Substitutions in an antibody Fv against a ferric uptake regulation protein

The target is the ferric uptake regulation protein of Litorivicinus lipolyticus: MGKSEHSRIASLYRLRETLRQAEQNSGMSDWPLAEKVVYAIVGHAQHEGALLSVAEVESHVLLGDFSRATIYRALDGLKVRGAIKSTIDPDDGRVHRLSLAD

The starting Fv is: VH: QVQLQQSRAELARPGASVKMSCKASGYTFTDYSMQWVKQRPGQALEWIGYIIPENGSTKNNQKFKDKATLTADKSSSTAYMQLSSLTSDDSAVYYCARMSDHEDYWGQGTTLTVSS VL: DIVLTQSPAILSVTPGDSVSLSCRASQSIGRKLHWYQQRSHESPRLLITYGSNRVSGIPSRFSGNGSGTDFTLNINSVETEDFGMYFCQQNYSKDWTFGGGTKLEIK

Co-folded model of the target and the binder:
Amino acid sequence: MGKSEHSRIASLYRLRETLRQAEQNSGMSDWPLAEKVVYAIVGHAQHEGALLSVAEVESHVLLGDFSRATIYRALDGLKVRGAIKSTIDPDDGRVHRLSLAD
Amino acid sequence: QVQLQQSRAELARPGASVKMSCKASGYTFTDYSMQWVKQRPGQALEWIGYIIPENGSTKNNQKFKDKATLTADKSSSTAYMQLSSLTSDDSAVYYCARMSDHEDYWGQGTTLTVSS
Amino acid sequence: DIVLTQSPAILSVTPGDSVSLSCRASQSIGRKLHWYQQRSHESPRLLITYGSNRVSGIPSRFSGNGSGTDFTLNINSVETEDFGMYFCQQNYSKDWTFGGGTKLEIK
Repeated sequence: MGKSEHSRIASLYRLRETLRQAEQNSGMSDWPLAEKVVYAIVGHAQHEGALLSVAEVESHVLLGDFSRATIYRALDGLKVRGAIKSTIDPDDGRVHRLSLAD
Repeated sequence: QVQLQQSRAELARPGASVKMSCKASGYTFTDYSMQWVKQRPGQALEWIGYIIPENGSTKNNQKFKDKATLTADKSSSTAYMQLSSLTSDDSAVYYCARMSDHEDYWGQGTTLTVSS
Repeated sequence: DIVLTQSPAILSVTPGDSVSLSCRASQSIGRKLHWYQQRSHESPRLLITYGSNRVSGIPSRFSGNGSGTDFTLNINSVETEDFGMYFCQQNYSKDWTFGGGTKLEIK
């Protein structure tokens, strides 16, 4: 194993440590992993000025390792805990938009 | 399980009105819009419009603006469509559907026959 | 109104063949194009959303591509349950429209 590969592995370790600390500091340590990822996706998009639809979240690259059923359970769990909300798009009644709850 | 149960087949005369229903179960009725779609025998689907049951607002295809009136009753979780001034061109199967950008649920359809 | 033109109107194939169904919009609609299947005597069934996003439970032999005005539904290795009508639908404009359909029938 080459020296640059060991450096990349060490960097991955540090990123995981940082992520865990951030989740603990935000009170998310006990959330299912899929909920943490969905919450981050919705929040990041909203910070960038976009409210993602359910379909856009479902197809997000960061959720590629999760089943559709797991993603829907995560969306439901986040709504139940009051972390996100879902609203009908005022311009398109087919579409639901996701945002962080106040 | 999400289910949309539509009312029975209708036979009507030209010039009459008919009101058909779509009873929803297995989900929170006010969380989704309800769509209506027309399909004449052997032909394409035509979107009629939708209703948002929470506040009663509707959006109709301009073609059906004076033909179809969409309403909903939150207490019974039932959407309604009234068709007025019937002609033979209104003879079709009418579907209710809960359409979204990631999944659909459709009723079984209500057949309307308009004949003299 | 945005007109969706589907071609061919009828596509006759043998099970196992791979096919492509076309839907052309009269103006750019971005990715707001969805594909439905309707078997004889059944309600429509959503297959693909936003041009390419396969709905949960839809077999992987179905795929979609395109954006703007030209969209394609692909069916790799057609199975006997796939015969029926296929419609595209747009929700870009205020008045949503369906295409005229392509009938997929056994040769």

The site includes a target loop (P90 to V95), the flanking strand residues I88 and H96, and a helical surface carrying V54, A55, E58, R68, Y72, D76 and K79. At the start, target R94 sits among residues from both antibody chains and forms a salt bridge with VH D104.

Binder residues always carry VH or VL here, and unprefixed residues belong to the target. Numbering runs sequentially along each chain, not by an antibody scheme. All the complexes are modeled, so structures and binding outcomes alike are predictions, not measurements.

1. This design combines VH D101Y in CDR-H3 with VL S56E in CDR-L2. Versus the starting Fv, it is probably a much weaker binder. Originally VH D101 rests against A55 and VL S56 grazes R68. The variant cannot be placed reliably on the target, so there are no new contacts to interpret. Tyrosine may be too bulky here, but either substitution could be responsible, and neither is kept.

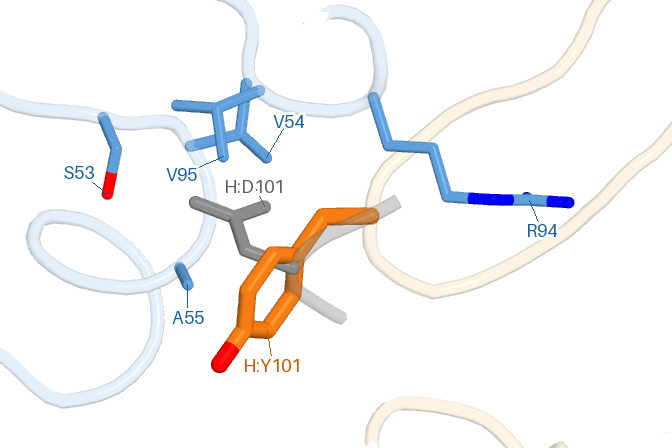
VH D101Y near target V54, A55 and R94, with the old side chain gray, the new one orange and target residues blue. These views use one predicted model apiece and draw its polar contacts as dashes; the description keeps to bonds found in a majority of the models.

2. What VH Q35D in CDR-H1 produces is weaker predicted binding. The glutamine lightly touches G93 and R94, whereas the shorter aspartate makes no lasting contact. VH S33 also loses its packing with G93, as does VH D101 with A55. An acid near an arginine sounds attractive, but this one apparently cannot reach, and the glutamine stays.

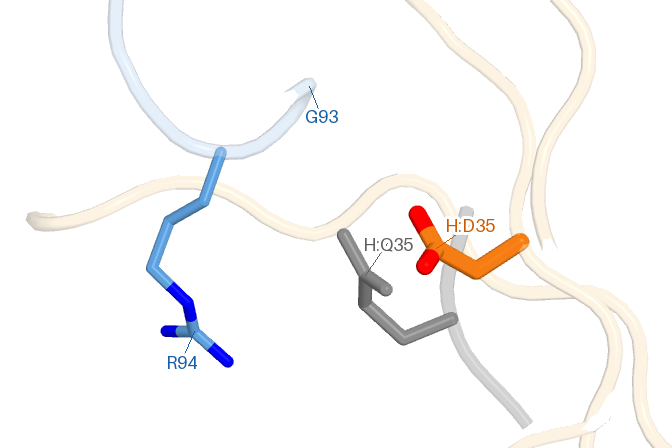
VH Q35D with target G93 and R94.

3. After VH Y32F and VH S33W in CDR-H1, the Fv is expected to hold the target more loosely than the starting design does. VH F32 lies against H96 just as the tyrosine did. VH W33 covers I88 and G93 but gives up the serine's hydrogen bond to the G93 backbone. Meanwhile VH Y50 loses G93 and VH I52 loses I88. The indole may crowd out its neighbors, though this pair alone cannot assign blame. Both substitutions are dropped.

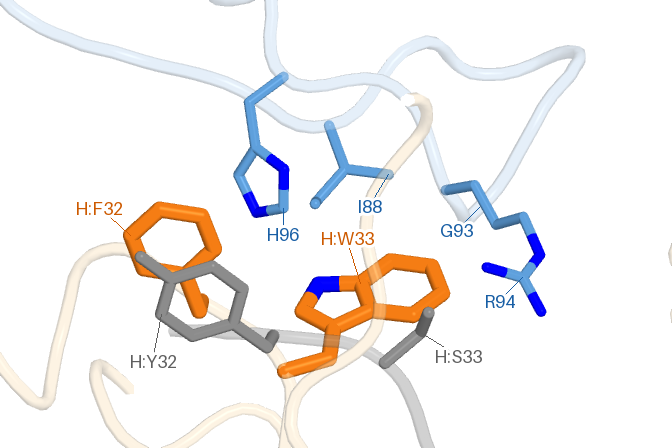
VH Y32F and VH S33W with target I88, G93 and H96.

4. Were the starting Fv to take on VH S33Y alone, the predicted result would be a loss of binding. Tyrosine reaches I88, but the serine's hydrogen bond again disappears, along with the same VH Y50 and VH I52 contacts. Gains elsewhere, including a salt bridge from VH E103 to R68, do not compensate. This strengthens the inference that a large ring fits poorly here, and serine is retained.

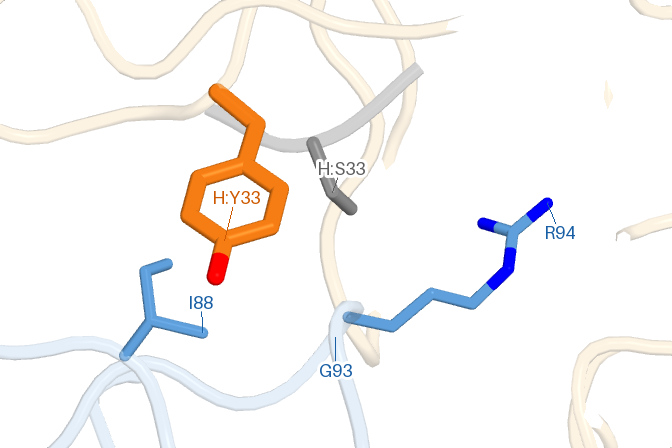
VH S33Y with target I88, G93 and R94.

5. Next, VH S100G in CDR-H3 is paired with VL N91E in CDR-L3. Versus the start, this variant is probably the weaker binder. VL E91 trades a hydrogen bond to D92 for a salt bridge with R94, but R94 loses its bridge to VH D104 and its hydrogen bond to the backbone at VH position 100. The new acid may simply displace an existing partner, while glycine may loosen the loop. Neither is carried forward.

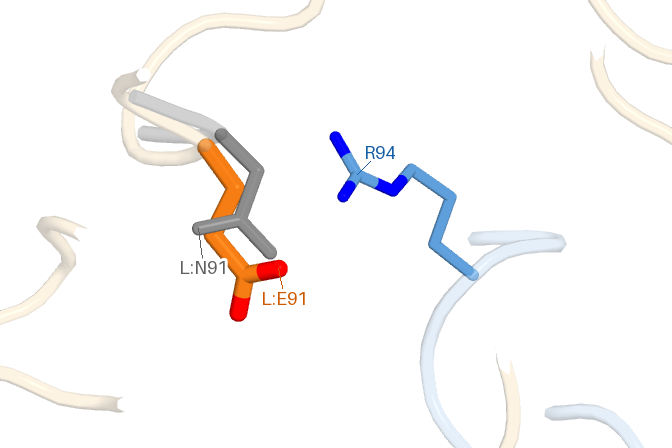
VL N91E beside target R94, with the old binder overlaid on the new pose.

6. What VH Y50S in CDR-H2 produces together with VL N53L and VL R54T in CDR-L2 is essentially unaltered predicted binding. The tyrosine's hydrogen bond and packing with G93 vanish, while VL W96 picks up G93 and VL K32 forms a salt bridge with D92. VL L53 has no steady contact and VL T54 only brushes R68, like the residues they replace. Gains and losses may cancel, and the starting Fv remains the best design so far.

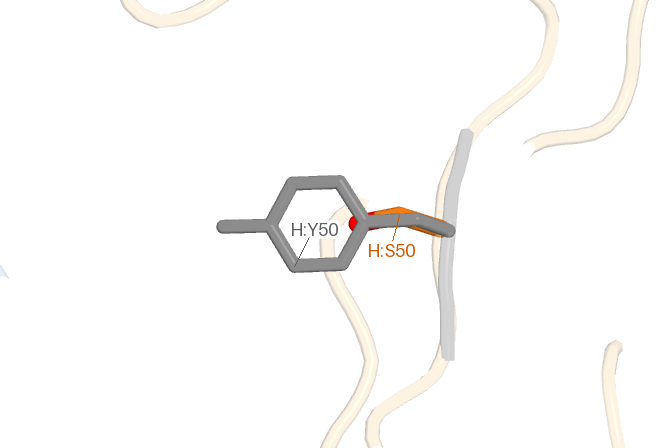
VH Y50S, with the old binder overlaid on the new pose and no target residue near enough to draw.

7. After VH D101L, the modeled Fv holds the target more loosely than the best design so far. Leucine lies against R94 instead of A55, and R94 loses both the VH S100 backbone hydrogen bond and the VH D104 salt bridge. As in design 5, disturbing the polar partners of this arginine appears costly. The leucine is discarded.

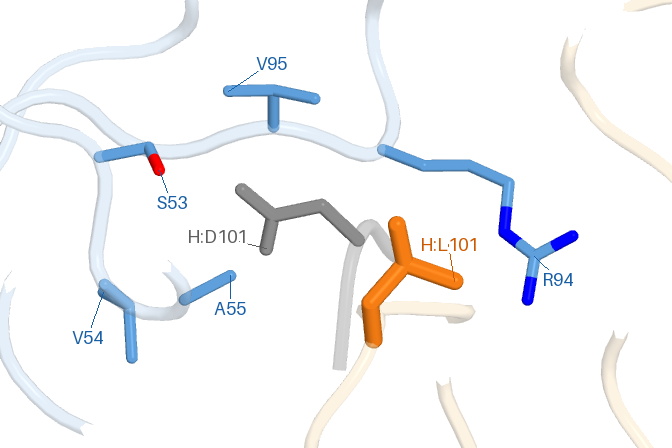
VH D101L with target V54, A55, R94 and V95.

8. Were the Fv to take on VL N91H, the predicted result would be an improvement in binding. Histidine keeps the hydrogen bond to D92 and adds packing against D92 and R94. Around it, VL K32 pairs with D92, VL H34 hydrogen bonds to R94 and VL W96 meets G93, although CDR-H3 sheds some packing with V54 and A55. The polar ring seems to fill space beside the target loop without evicting the partners of R94. This becomes the best design so far.

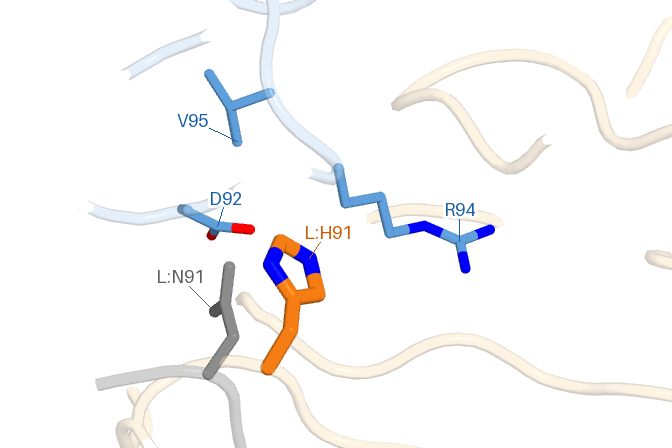
VL N91H with target D92, R94 and V95.

9. Versus design 8, the variant adding VH D101E and VH H102M is probably the stronger binder. In design 8, VH D101 hydrogen bonds to the A55 backbone. Glutamate, a methylene longer, bonds to the backbone of both V54 and A55 and lies against V54 and V95. V54 and A55 begin a helix, where free backbone NH groups typically welcome a carboxylate. VH M102 keeps the histidine's contact with Y72 and adds V54, and VL N53 gains a hydrogen bond to R68. Both substitutions are carried forward, with their shares of the gain unresolved.

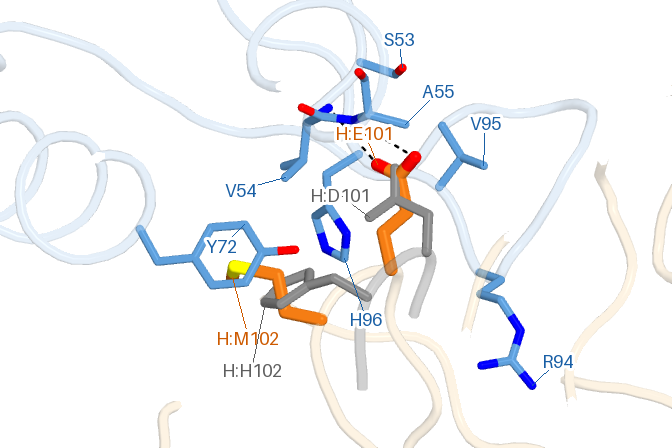
VH D101E and VH H102M with target V54, A55, Y72 and V95.

10. What VH M102R, VL I29V and VL R54V produce on top of design 9 is tighter predicted binding. VH R102 preserves the packing with V54 and Y72 and adds a salt bridge to D76, despite the like charge of K79 nearby. Arginine plausibly suits this spot because it has a greasy stem and a charged tip. VL V54 makes a backbone hydrogen bond to R68, which the old arginine only grazed, so relief of charge repulsion may also help. VL position 29 in CDR-L1 has no steady contact before or after. All three are kept, and none can be credited alone.

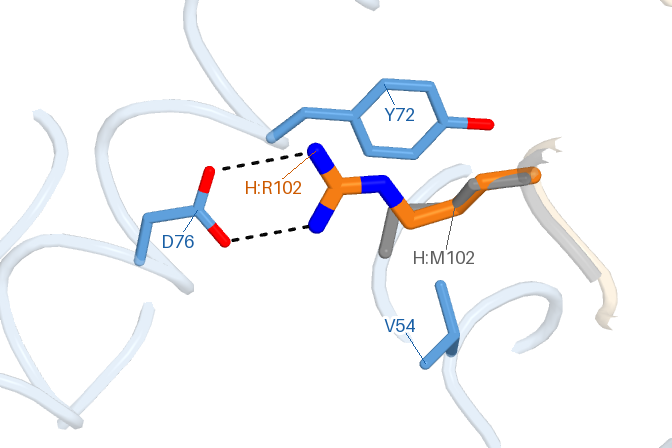
VH M102R with target V54, Y72 and D76.

11. After VH S100I, the Fv is predicted to hold the target more loosely than design 10 does. The backbone hydrogen bond to R94 survives, but VH D31 loses its backbone bond to H96 and VH R102 comes away from V54. A bulky, branched side chain may shift the surrounding loops, and the serine stays.

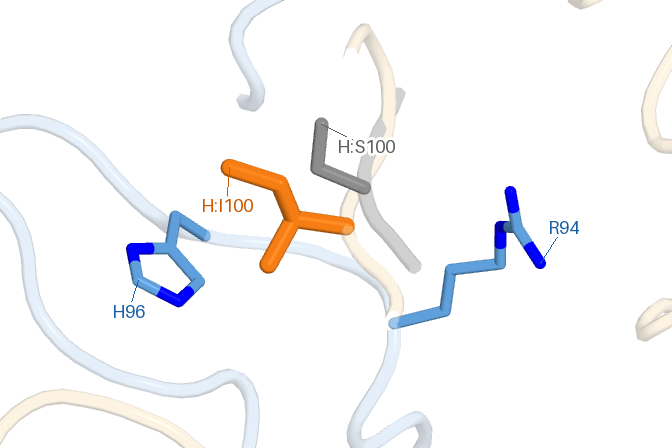
VH S100I with target R94 and H96.

12. Were design 10 to take on VH S100D, VH E101V and VL N53K, the expected result would be a large loss of binding. VH D100 loses the backbone bond to R94. VH V101 touches V54, A55 and Y72 and bonds to R68 through its backbone, but its side chain cannot replace the glutamate's hydrogen bonds. VL K53 stays against R68 while adding a salt bridge to E58 and a hydrogen bond to S59. These gains apparently count for less than the lost CDR-H3 bonds, and the set is rejected.

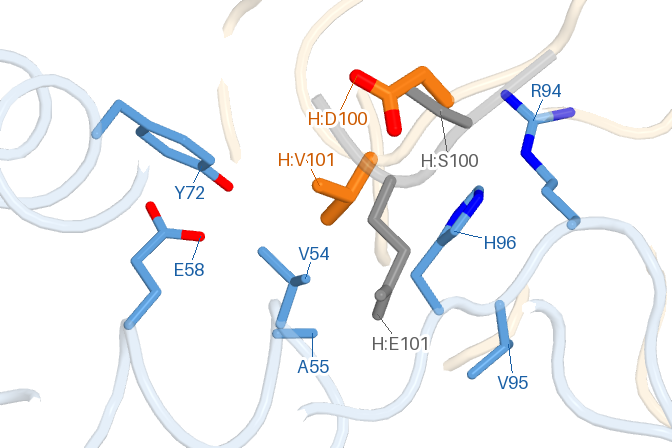
VH S100D and VH E101V with target V54, A55, Y72, R94 and H96.

13. This design combines VH S33F, VH I52E in CDR-H2 and VL N53R. Versus design 10, it is probably a far weaker binder. VH F33 covers I88 and G93, but as with the other rings here, the hydrogen bonds to G93 from this position and VH Y50 are lost. VH E52 abandons the isoleucine's hydrophobic contact with I88. VL R53 reaches E58 and Y72 but puts positive charge beside R68. Any of these could contribute, and none is kept.

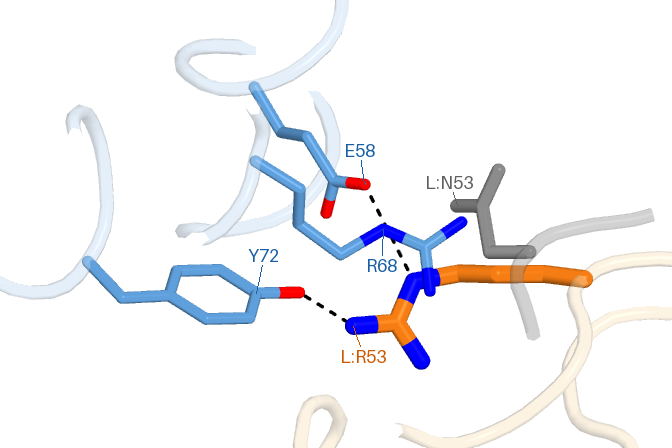
VL N53R with target E58, R68 and Y72.

14. What VH D31N and VH Y32M in CDR-H1 produce together with VL N53D is much weaker predicted binding than design 10. Both VH positions keep their contacts with H96, and VL D53 turns packing against R68 into a salt bridge, so the local contacts do not explain the drop. Farther away, VH R102 switches from D76 to E58, and both it and VH E101 lose their packing with V54. That rearrangement may be the cost, and design 10 stands.

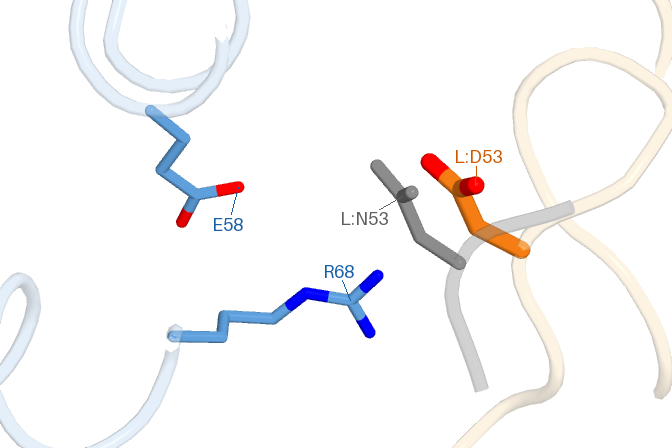
VL N53D with target E58 and R68.

15. After VH E101N and VH R102G, the Fv is expected to hold the target more loosely than the best design so far. VH N101 still touches V54 and makes a backbone-to-backbone bond with R94, but it lacks the glutamate's hydrogen bonds to V54 and A55. VH G102 offers a backbone bond to Y72 in place of the arginine's packing and its salt bridge to D76. VH S100 also loses its bond to R94. The shorter residues probably cannot cover the helical surface, and they are not adopted.

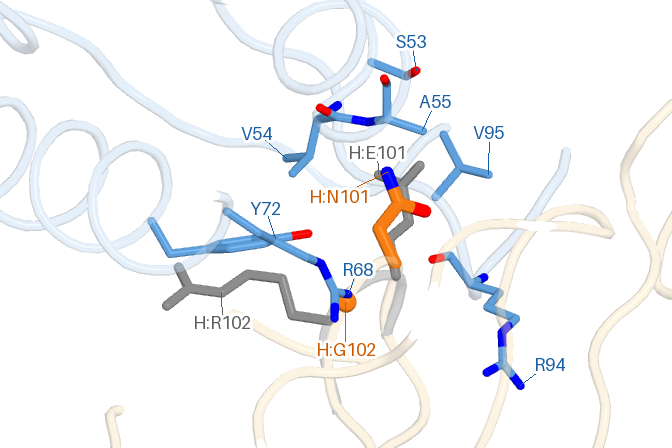
VH E101N and VH R102G with target V54, A55, Y72 and R94.

The best design overall is design 10, which is predicted to bind far better than the start. It differs from the starting Fv by VH D101E, VH H102R, VL I29V, VL R54V and VL N91H.

Its sequence is: VH: QVQLQQSRAELARPGASVKMSCKASGYTFTDYSMQWVKQRPGQALEWIGYIIPENGSTKNNQKFKDKATLTADKSSSTAYMQLSSLTSDDSAVYYCARMSEREDYWGQGTTLTVSS VL: DIVLTQSPAILSVTPGDSVSLSCRASQSVGRKLHWYQQRSHESPRLLITYGSNVVSGIPSRFSGNGSGTDFTLNINSVETEDFGMYFCQQHYSKDWTFGGGTKLEIK

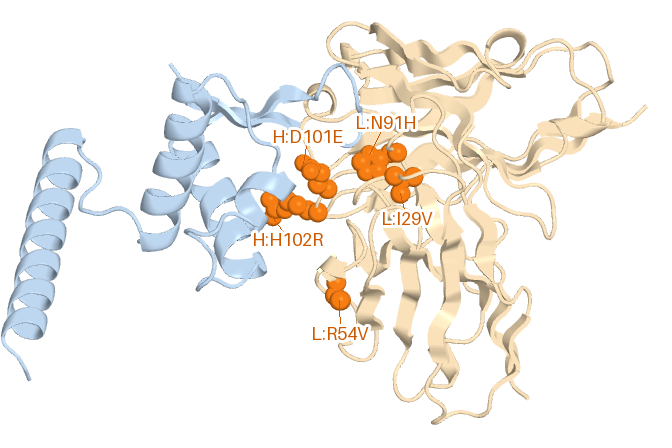
The whole final complex, with the target pale blue, the binder pale orange and side chains that differ from the start as orange spheres.

For this target, the predictions favor a binder that encloses the D92 to R94 stretch while gripping the adjacent helices. Around R94, that means an acid at VH D104, the backbone of VH S100, hydrogen bonds from VL H34, VL Y36 and VL Q89, and packing from VH M99 and VL W96. A polar ring at VL H91 engages both D92 and R94, and it is the only gain traced to a single substitution. Nearby, the favored arrangement has small, polar VH S33 at G93, hydrophobic VH I52 at I88, and VH D31 and VH Y32 at H96. VH Y50 appears replaceable in at least one combination.

On the helical side, the predictions favor a long acid at VH position 101 for the V54 and A55 backbone, and a long basic residue at VH position 102 that lies across V54 and Y72 to reach D76. They disfavor aromatic rings at VH position 33, aspartate at VH position 35, replacing VH S100, and hydrophobic residues at VH position 101, although several of these appear only in combinations. Charged residues at VL position 53 form new salt bridges, yet every combination containing one is predicted to bind far more weakly, so check what a design loses elsewhere before trusting a new charge pair.